Single substitutions in a minibinder designed against CitB

The target is the transcriptional regulatory protein CitB (DpiA) from Bacillales, possibly represented here by only part of the protein: MEEIYVLIVEDDPKAADIYANYLKHMDGFSVCAIASSITEAEEALVLAKPDLVLLDIYFEESSGIDLLWHIRKEYRHVDVIMVTAAKEVAHVSEAIRGGAFDYILKPIILSRFQETLNKYRRYRQSLQGGELVNQKKVDELFRVAASEKPGAVQVKQRIEPSSMPKGIDYLTLKKVESYMEETGDEGKTAEEAASHLGMSRTTSRRYLEYLVSVNKVKAELSYGTVGRPERKYYWV

The starting design is a helical minibinder of 81 residues: MSKNEKEALKIIKEIQKSDDKAEIKRLMKELLKVLKKAGIKKIIIGFAKLIIKEIPKLSLKSLKRQIQNLKEAVDKDIAER

Predicted starting complex, target first:
């Protein structure tokens, strides 16, 4: 795997230092230039030969969105990840239309940064190898670029009724889900849910753990007044 | 090739031999003066300034790569004259 050379475009030197330090600890990435302005970024694009640009939207006299469009027009081999405080849907939409690989909101969490960069590295790796593609490979490449989590077909959060795991009934799942949504601000045990919903504790736990697996419920140990901890479920 | 152009290429070779960022920074500042005197394109001058500014943040490997890119840009500009 060839090294991925990264241009950081960020006018805040503390933020630029954070990104550079994060990349220093990631295999397969090197910072080739750090630009604090659009002018410096344009110089670096011509001469530093980056593969990837980390790009903020907000600059004192210009917009990083304009630079994104310029890159997509004139530097077709250069990919862009937005890293910005810009939270407006319009900016996210512009980045998507401009072909940005991903969009990271500040303040940056190291794990989210690493996840995005690792996803990008896998994308670059998936473009290597065979000279010819079939439709399955084409679909895989577009799925990876669409920012899905890595790995073989992960269980998608779009769970359809006909795709329920063994032992999970969709209608029963919806009942457990509704109960947790309405009352799960307080932690609930599997016993409490079972009692309310009229099912066994074992059945209740199975549905609650499925909801944990799809990130709709969070499980925590509660060290309450009894001498042993209880597993409690919270609505996310 | 002009006197200043020859001096610039000589300084670049000295920079390429060094593994000491402080020495590289000093030589890069000298190079910048000579590049200006040689009439090297402003975009190449801007890139040299950018390298100087960010020397502390770049790894030695990345810094040497960017110095090679600078050398190639300077060589090309001189050849086009």
């Amino acid at each position: 795997m060839e090294e991925i050379y990264v241009l950081i475009v960020e006018d805040d030197p503390k933020a630029a230092d954070i990104y550079a330090n994060y990349l220093k600890h990631m295999d397969g990435f090197s910072v080739c230039a750090i630009a604090s302005s659009i002018t410096e970024a344009e110089e670096a694009l011509v001469l530093a030969k980056p593969d990837l640009v980390l790009l903020d939207i907000y600059f004192e006299e210009s917009s990083g969105i304009d630079l994104l469009w310029h890159i997509r027009k004139e530097y077709r081999h250069v990919d862009v990840i937005m890293v910005t405080a810009a939270k407006e849907v319009a900016h996210v939409s512009e980045a998507i239309r401009g072909g940005a690989f991903d969009y990271i909101l500040k303040p940056i969490i190291l794990s989210r940064f690493q996840e995005t960069l690792n996803k990008y590295r896998r994308y670059r790796q998936s473009l290597q190898g065979g000279e010819l593609v079939n439709q399955k490979k084409v679909d895989e490449l577009f799925r990876v670029a669409a920012s899905e989590k890595p790995g073989a077909v992960q269980v998608k959060q779009r769970i359809e009724p006909s795709s329920m795991p063994k032992g999970i009934d969709y209608l029963t799942l919806k009942k457990v889900e509704s109960y947790m949504e309405e009352t799960g601000d307080e932690g609930k045990t599997a016993e409490e849910a079972a009692s309310h919903l009229g099912m066994s504790r074992t059945t209740s736990r199975r549905y609650l753990e499925y909801l944990v697996s799809v990130n709709k419920v969070k499980a925590e140990l509660s060290y309450g007044t009894v001498g042993r901890p209880e597993r409690k479920y919270y609505w996310v | 090739m002009s006197k200043n152009e020859k001096e610039a290429l000589k300084i670049i070779k000295e920079i390429q031999k060094s593994d000491d960022k402080a020495e590289i920074k000093r030589l890069m500042k000298e190079l910048l003066k000579v590049l200006k005197k040689a009439g090297i394109k402003k975009i190449i001058i801007g890139f040299a300034k950018l390298i100087i500014k960010e020397i502390p943040k770049l790894s030695l490997k990345s810094l040497k790569r960017q110095i090679q890119n600078l050398k190639e840009a300077v060589d090309k500009d001189i050849a086009e004259r």

The site combines the target's strand residues Y5, V31, A33 and I34, and the neighbouring C32 and S36, with a helix running through E40 to L47, the loop residues A48 and K49, and D17 on another helix. The binder meets this surface with its third and fourth helices and the loop between them. All structures and binding effects described here are computed, and none is measured. At each step a substitution is made in the parent sequence, meaning the best design so far, and compared with it.

The first step, L27I, alters a leucine in the binder's second helix that has no lasting contact with the target. The mutant is predicted to bind more avidly than the starting design, and L27I enters the parent sequence. The isoleucine makes no lasting contact either, so the interface does not explain the gain. Its branching near the backbone may adjust how the binder's own helices pack.

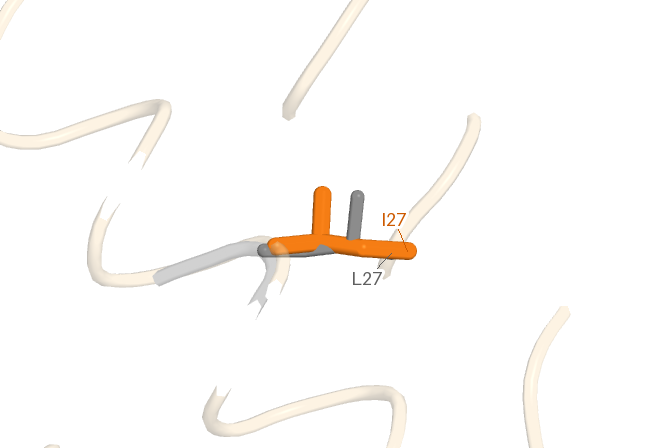
L27I, with no target residue near enough to draw; in the close-ups, the old side chain is gray, the new one orange and target residues blue. In every panel, a dashed line is a polar contact in that particular model; the discussion ignores those that don't recur across predictions.

D75E lengthens an acidic side chain in the fourth helix that does not engage the target. Introduced into this binder, it is a neutral change for predicted binding and is not retained. The glutamate preserves the charge and likewise stays out of the interface.

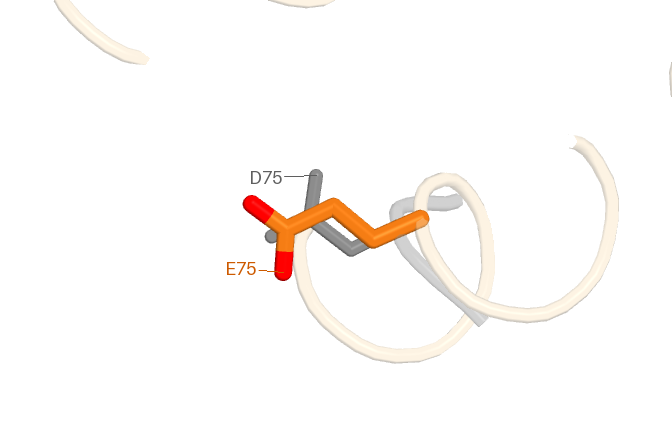
D75E, with no target residue in range.

K42E reverses the charge of a lysine in the third helix that holds no steady contact with the target. Introducing it is predicted to lower binding sharply, and it is discarded. The mutant cannot be placed reliably on the target, and no lost contact at this position accounts for that. One possibility is that added negative charge disfavours this helix's approach to the target's acidic E40 and E43.

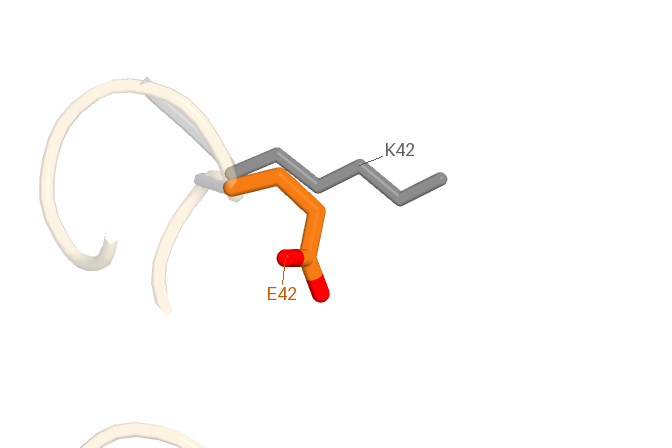
K42E, with the variant overlaid on the earlier pose and no target residue close enough to show.

K53V replaces a lysine in the third helix that donates a hydrogen bond to the target's S36 and forms a salt bridge with its E40. For this binder, the substitution hinders predicted binding, so the lysine stays. Valine maintains no contact with the target, probably because it is short and has neither a charge nor a side-chain donor.

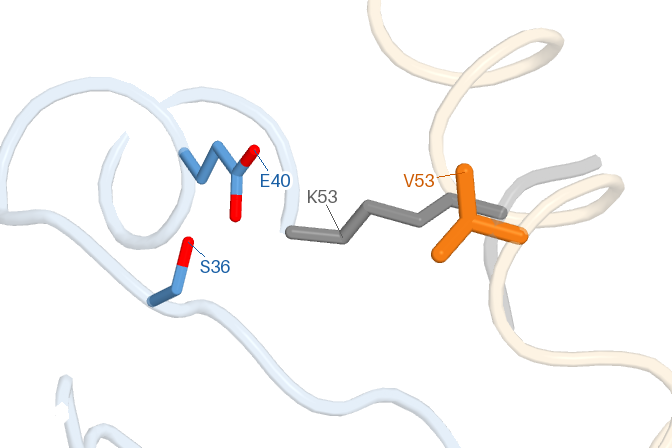
K53V beside target residues S36 and E40.

One turn earlier in the same helix, L50N substitutes a leucine that rests against the target's E40. The mutant is expected to bind far less avidly than the parent sequence and is rejected. The modelled binder shifts, leaving its N50 only grazing the target from V31 to I34. Binder residues I44 and F47 gain packing against the target's L47 and C32, respectively, and binder E54 gains a hydrogen bond to the target's S30. However, the binder's I43 leaves the target's V46, and its K53 loses hold of S36 and E40. The nonpolar bulk of leucine may help seat the helix in a way that the smaller, polar asparagine cannot.

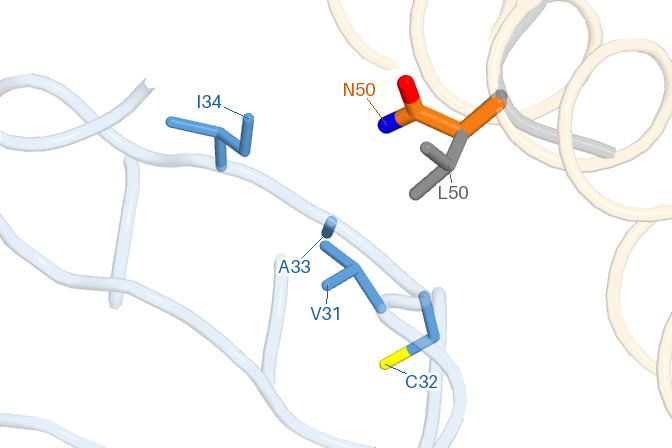
L50N near target residues V31, C32, A33 and I34, with the old binder overlaid on the new pose.

K53Y returns to the lysine that bonds with the target's S36 and E40. This substitution is a predicted setback for binding, and the parent sequence is unchanged. Although tyrosine is long and carries a hydroxyl, it establishes no lasting contact. Taken with valine, it suggests that the position depends on a positive charge at the end of a flexible chain.

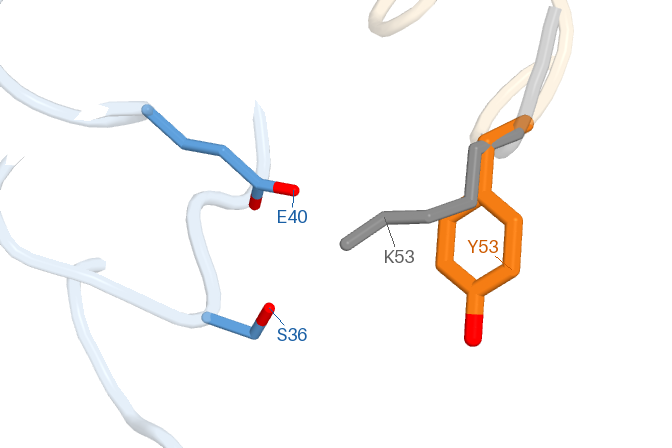
K53Y beside target residues S36 and E40.

E54N changes a glutamate in the third helix that lies against the target's I34. Introducing it is predicted to raise binding, and it joins L27I in the parent sequence. The asparagine packs against both A33 and I34 of the target and forms a hydrogen bond with the I34 backbone. A short, neutral amide probably suits this strand because it can both donate and accept hydrogen bonds without pressing a charge against nonpolar side chains.

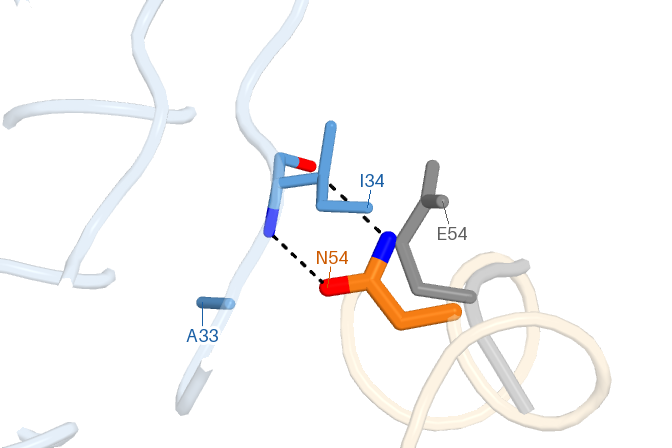
E54N with target residues A33 and I34.

I40M concerns a loop isoleucine just before the binder's third helix, without sustained target contact. For this binder, it is predicted to be binding-neutral and is set aside. Methionine also stays off the target. Elsewhere, the binder's I43 gains packing against the target's L47, while its N69 loses a hydrogen bond to the target's A48 backbone.

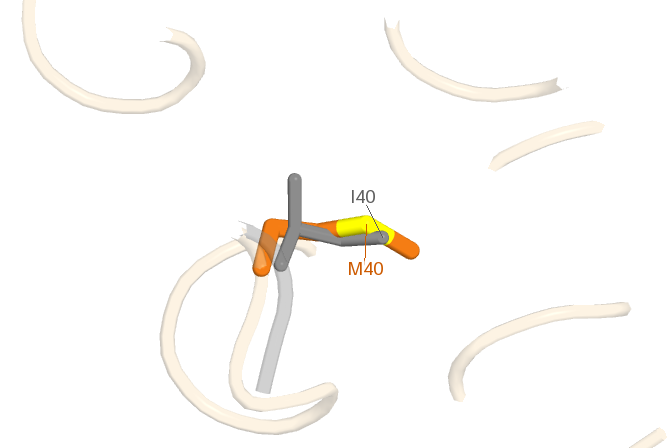
I40M, with no target residue nearby.

K3Y replaces a lysine in the first helix that lies outside the interface. The mutant is expected to bind much as the parent sequence does and is not adopted. Tyrosine finds no partner on the target, so its ring presumably adds nothing there.

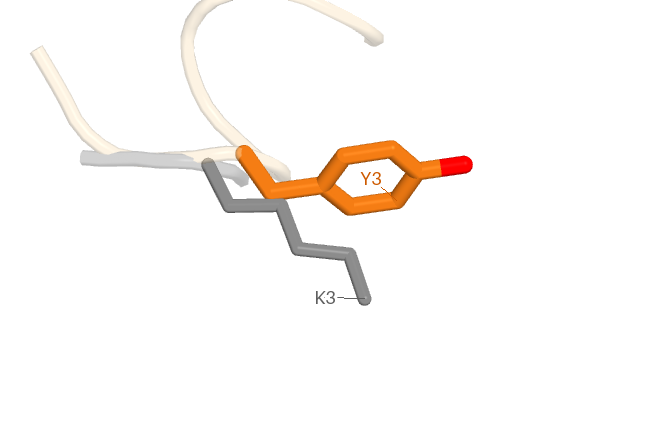
K3Y, with no target residue within the view.

L58I alters the loop leucine between the third and fourth helices, which nestles against the target's V31 and C32. The change is neutral for modelled binding, and leucine is kept. Isoleucine retains V31 but loses C32, suggesting that this patch accepts some variation in hydrophobic shape.

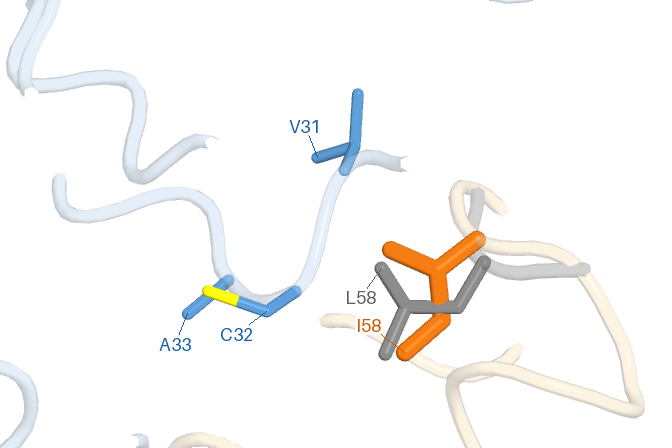
L58I among target residues V31, C32 and A33.

R65I replaces an arginine in the fourth helix that lies against the target's Y5 and forms hydrogen bonds with the backbone of its A48 and K49. Introducing it is predicted to leave binding intact, and it is not carried forward. Isoleucine keeps only the Y5 packing, and the binder's Q66 and N69 also lose their hydrogen bonds to the A48 backbone. These bonds may contribute little overall, since water could satisfy the same groups.

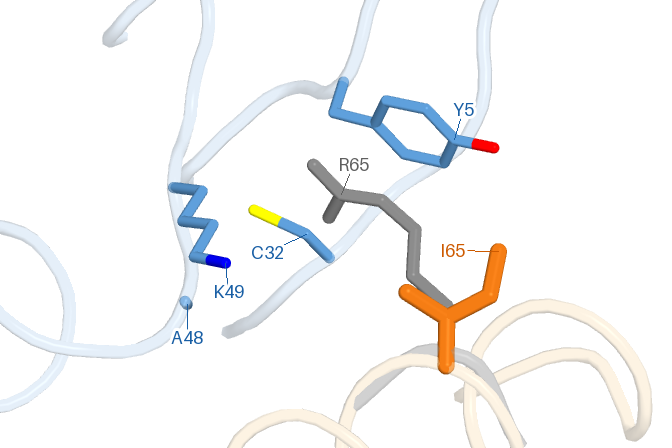
R65I with target residues Y5, C32, A48 and K49.

I45V shortens an isoleucine in the third helix that does not engage the target. For this binder, it makes no appreciable difference to predicted binding, and the parent sequence stands. Valine also remains outside the interface, where losing a methyl group appears harmless.

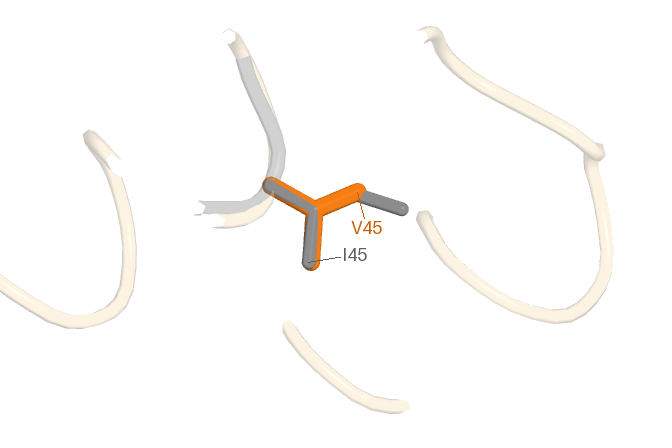
I45V, with no target residue close enough to include.

K61W exchanges a lysine in the fourth helix that only brushes the target's Y5. The mutant is predicted to bind about as well as the parent sequence and is not retained. Tryptophan could in principle stack with a tyrosine, but here it forms no steady contact, and the binder's N69 loses its bond to the target's A48 backbone.

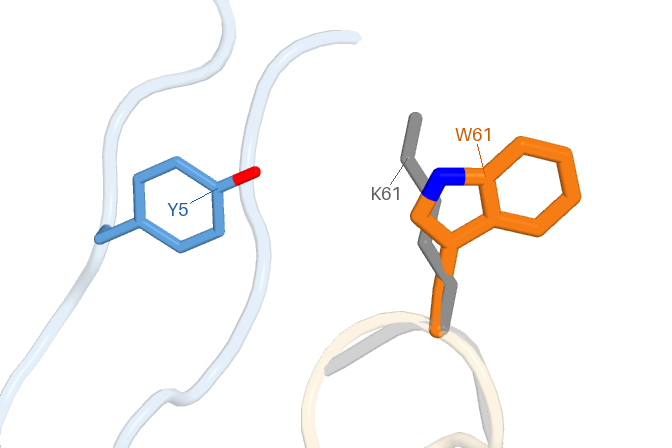
K61W near target residue Y5.

I43H replaces an isoleucine in the third helix that sits against the target's E43 and V46. It is a neutral change for computed binding, so isoleucine remains. Histidine leans on the target's L47 instead, and the bond from binder N69 to the target's A48 backbone is again lost. The new packing may compensate for what is given up.

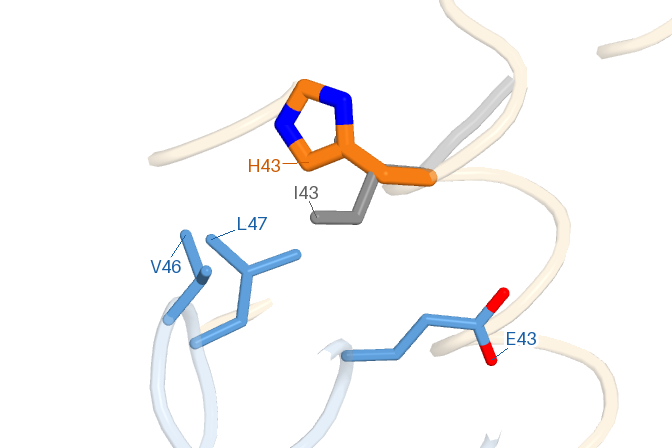
I43H with target residues E43, V46 and L47.

S62Q enlarges a serine in the fourth helix that makes a hydrogen bond with the target's V31 backbone. Introducing it is expected to leave binding about the same, and it is set aside. Glutamine merely skims the target's S30 and V31. The binder's F47, K53 and L58 gain packing against the target's A44, E40 and I34, respectively, while binder N54 loses target A33 and binder L58 and Q66 lose target C32. These gains and losses seem to balance.

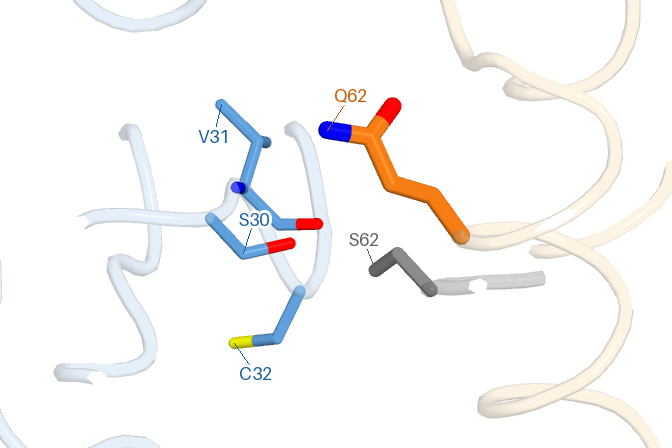
S62Q beside target residues S30, V31 and C32.

G46N adds a side chain to a glycine in the third helix that is in marginal contact with the target's E43. For this binder, it is predicted to be binding-neutral and is not adopted. Asparagine packs against E43 and forms a hydrogen bond with it, but the binder's L50 loses its packing against the target's E40, perhaps offsetting the gain. This also suggests that the leucine's importance extends beyond that particular contact.

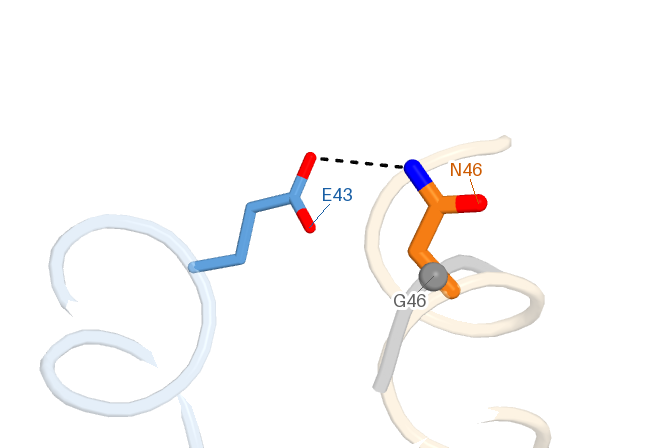
G46N with target residue E43.

Q68K places a positive charge at a glutamine in the fourth helix that has no persistent target contact. The mutant is expected to match the parent sequence in binding and is not kept. Lysine finds no partner either, which probably explains the lack of effect.

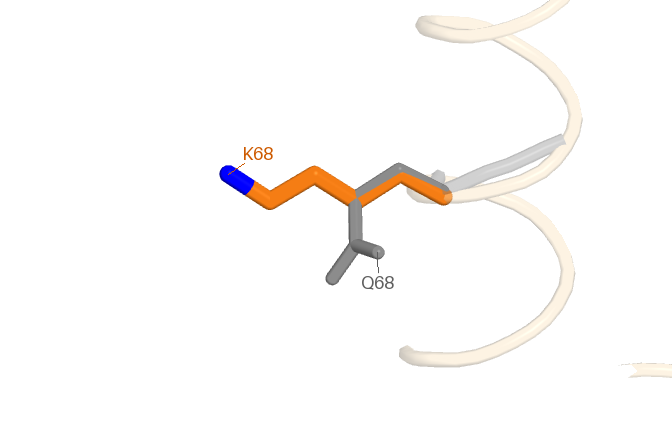
Q68K, with no target residue in range.

Q66M replaces a glutamine in the fourth helix that packs against the target's C32 and A48 and donates a hydrogen bond to the A48 backbone. It is a neutral change for predicted binding, and glutamine stays. Methionine contacts the target's A33 instead. The binder's L58 trades target C32 for I34 and its S62 gains a hydrogen bond to target S30, while its N54 loses target A33 and its N69 loses the A48 backbone bond. The surface appears to allow alternative arrangements of similar value.

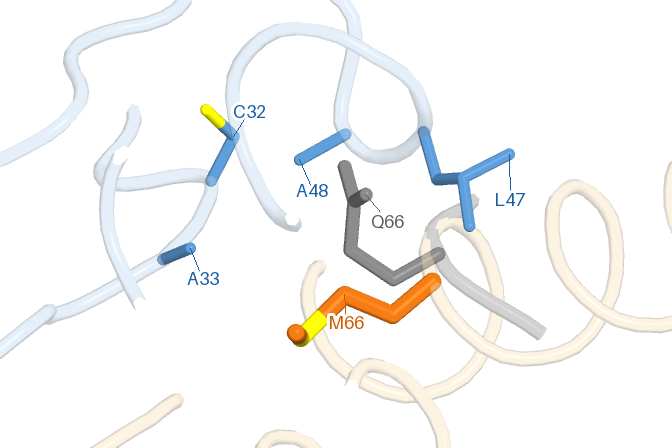
Q66M among target residues C32, A33, L47 and A48.

The best design carries L27I/E54N, has a confidently modelled interface and is predicted to bind far better than the starting design. Its sequence is: MSKNEKEALKIIKEIQKSDDKAEIKRIMKELLKVLKKAGIKKIIIGFAKLIIKNIPKLSLKSLKRQIQNLKEAVDKDIAER

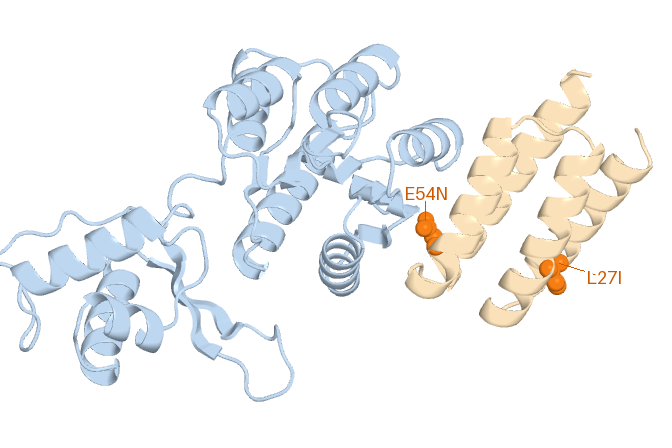
The whole final complex, with the target pale blue, the binder pale orange and the side chains changed by L27I/E54N as orange spheres.

The predictions favour a binder anchored by its third helix, with leucine at position 50 near the target's E40, lysine at 53 reaching the target's S36 and E40, and asparagine at 54 bonding to the target's I34 backbone. They also favour isoleucine at 27, for reasons the contacts do not reveal. The binder's F47 and A73 lie against the target's L47, and its K57 and E72 pair with the target's D17 and K49, although none of these positions was varied, so their importance is untested.

Binder positions 43, 58, 62, 65 and 66 also contribute contacts, but each tolerates the alternative tried, and neither an added hydrogen bond at 46 nor aromatic bulk at 61 brings a predicted benefit. The changes to avoid, according to the predictions, are an uncharged residue at 53, a small polar residue such as asparagine at 50, and charge reversal at 42, even though that lysine has no steady contact with the target.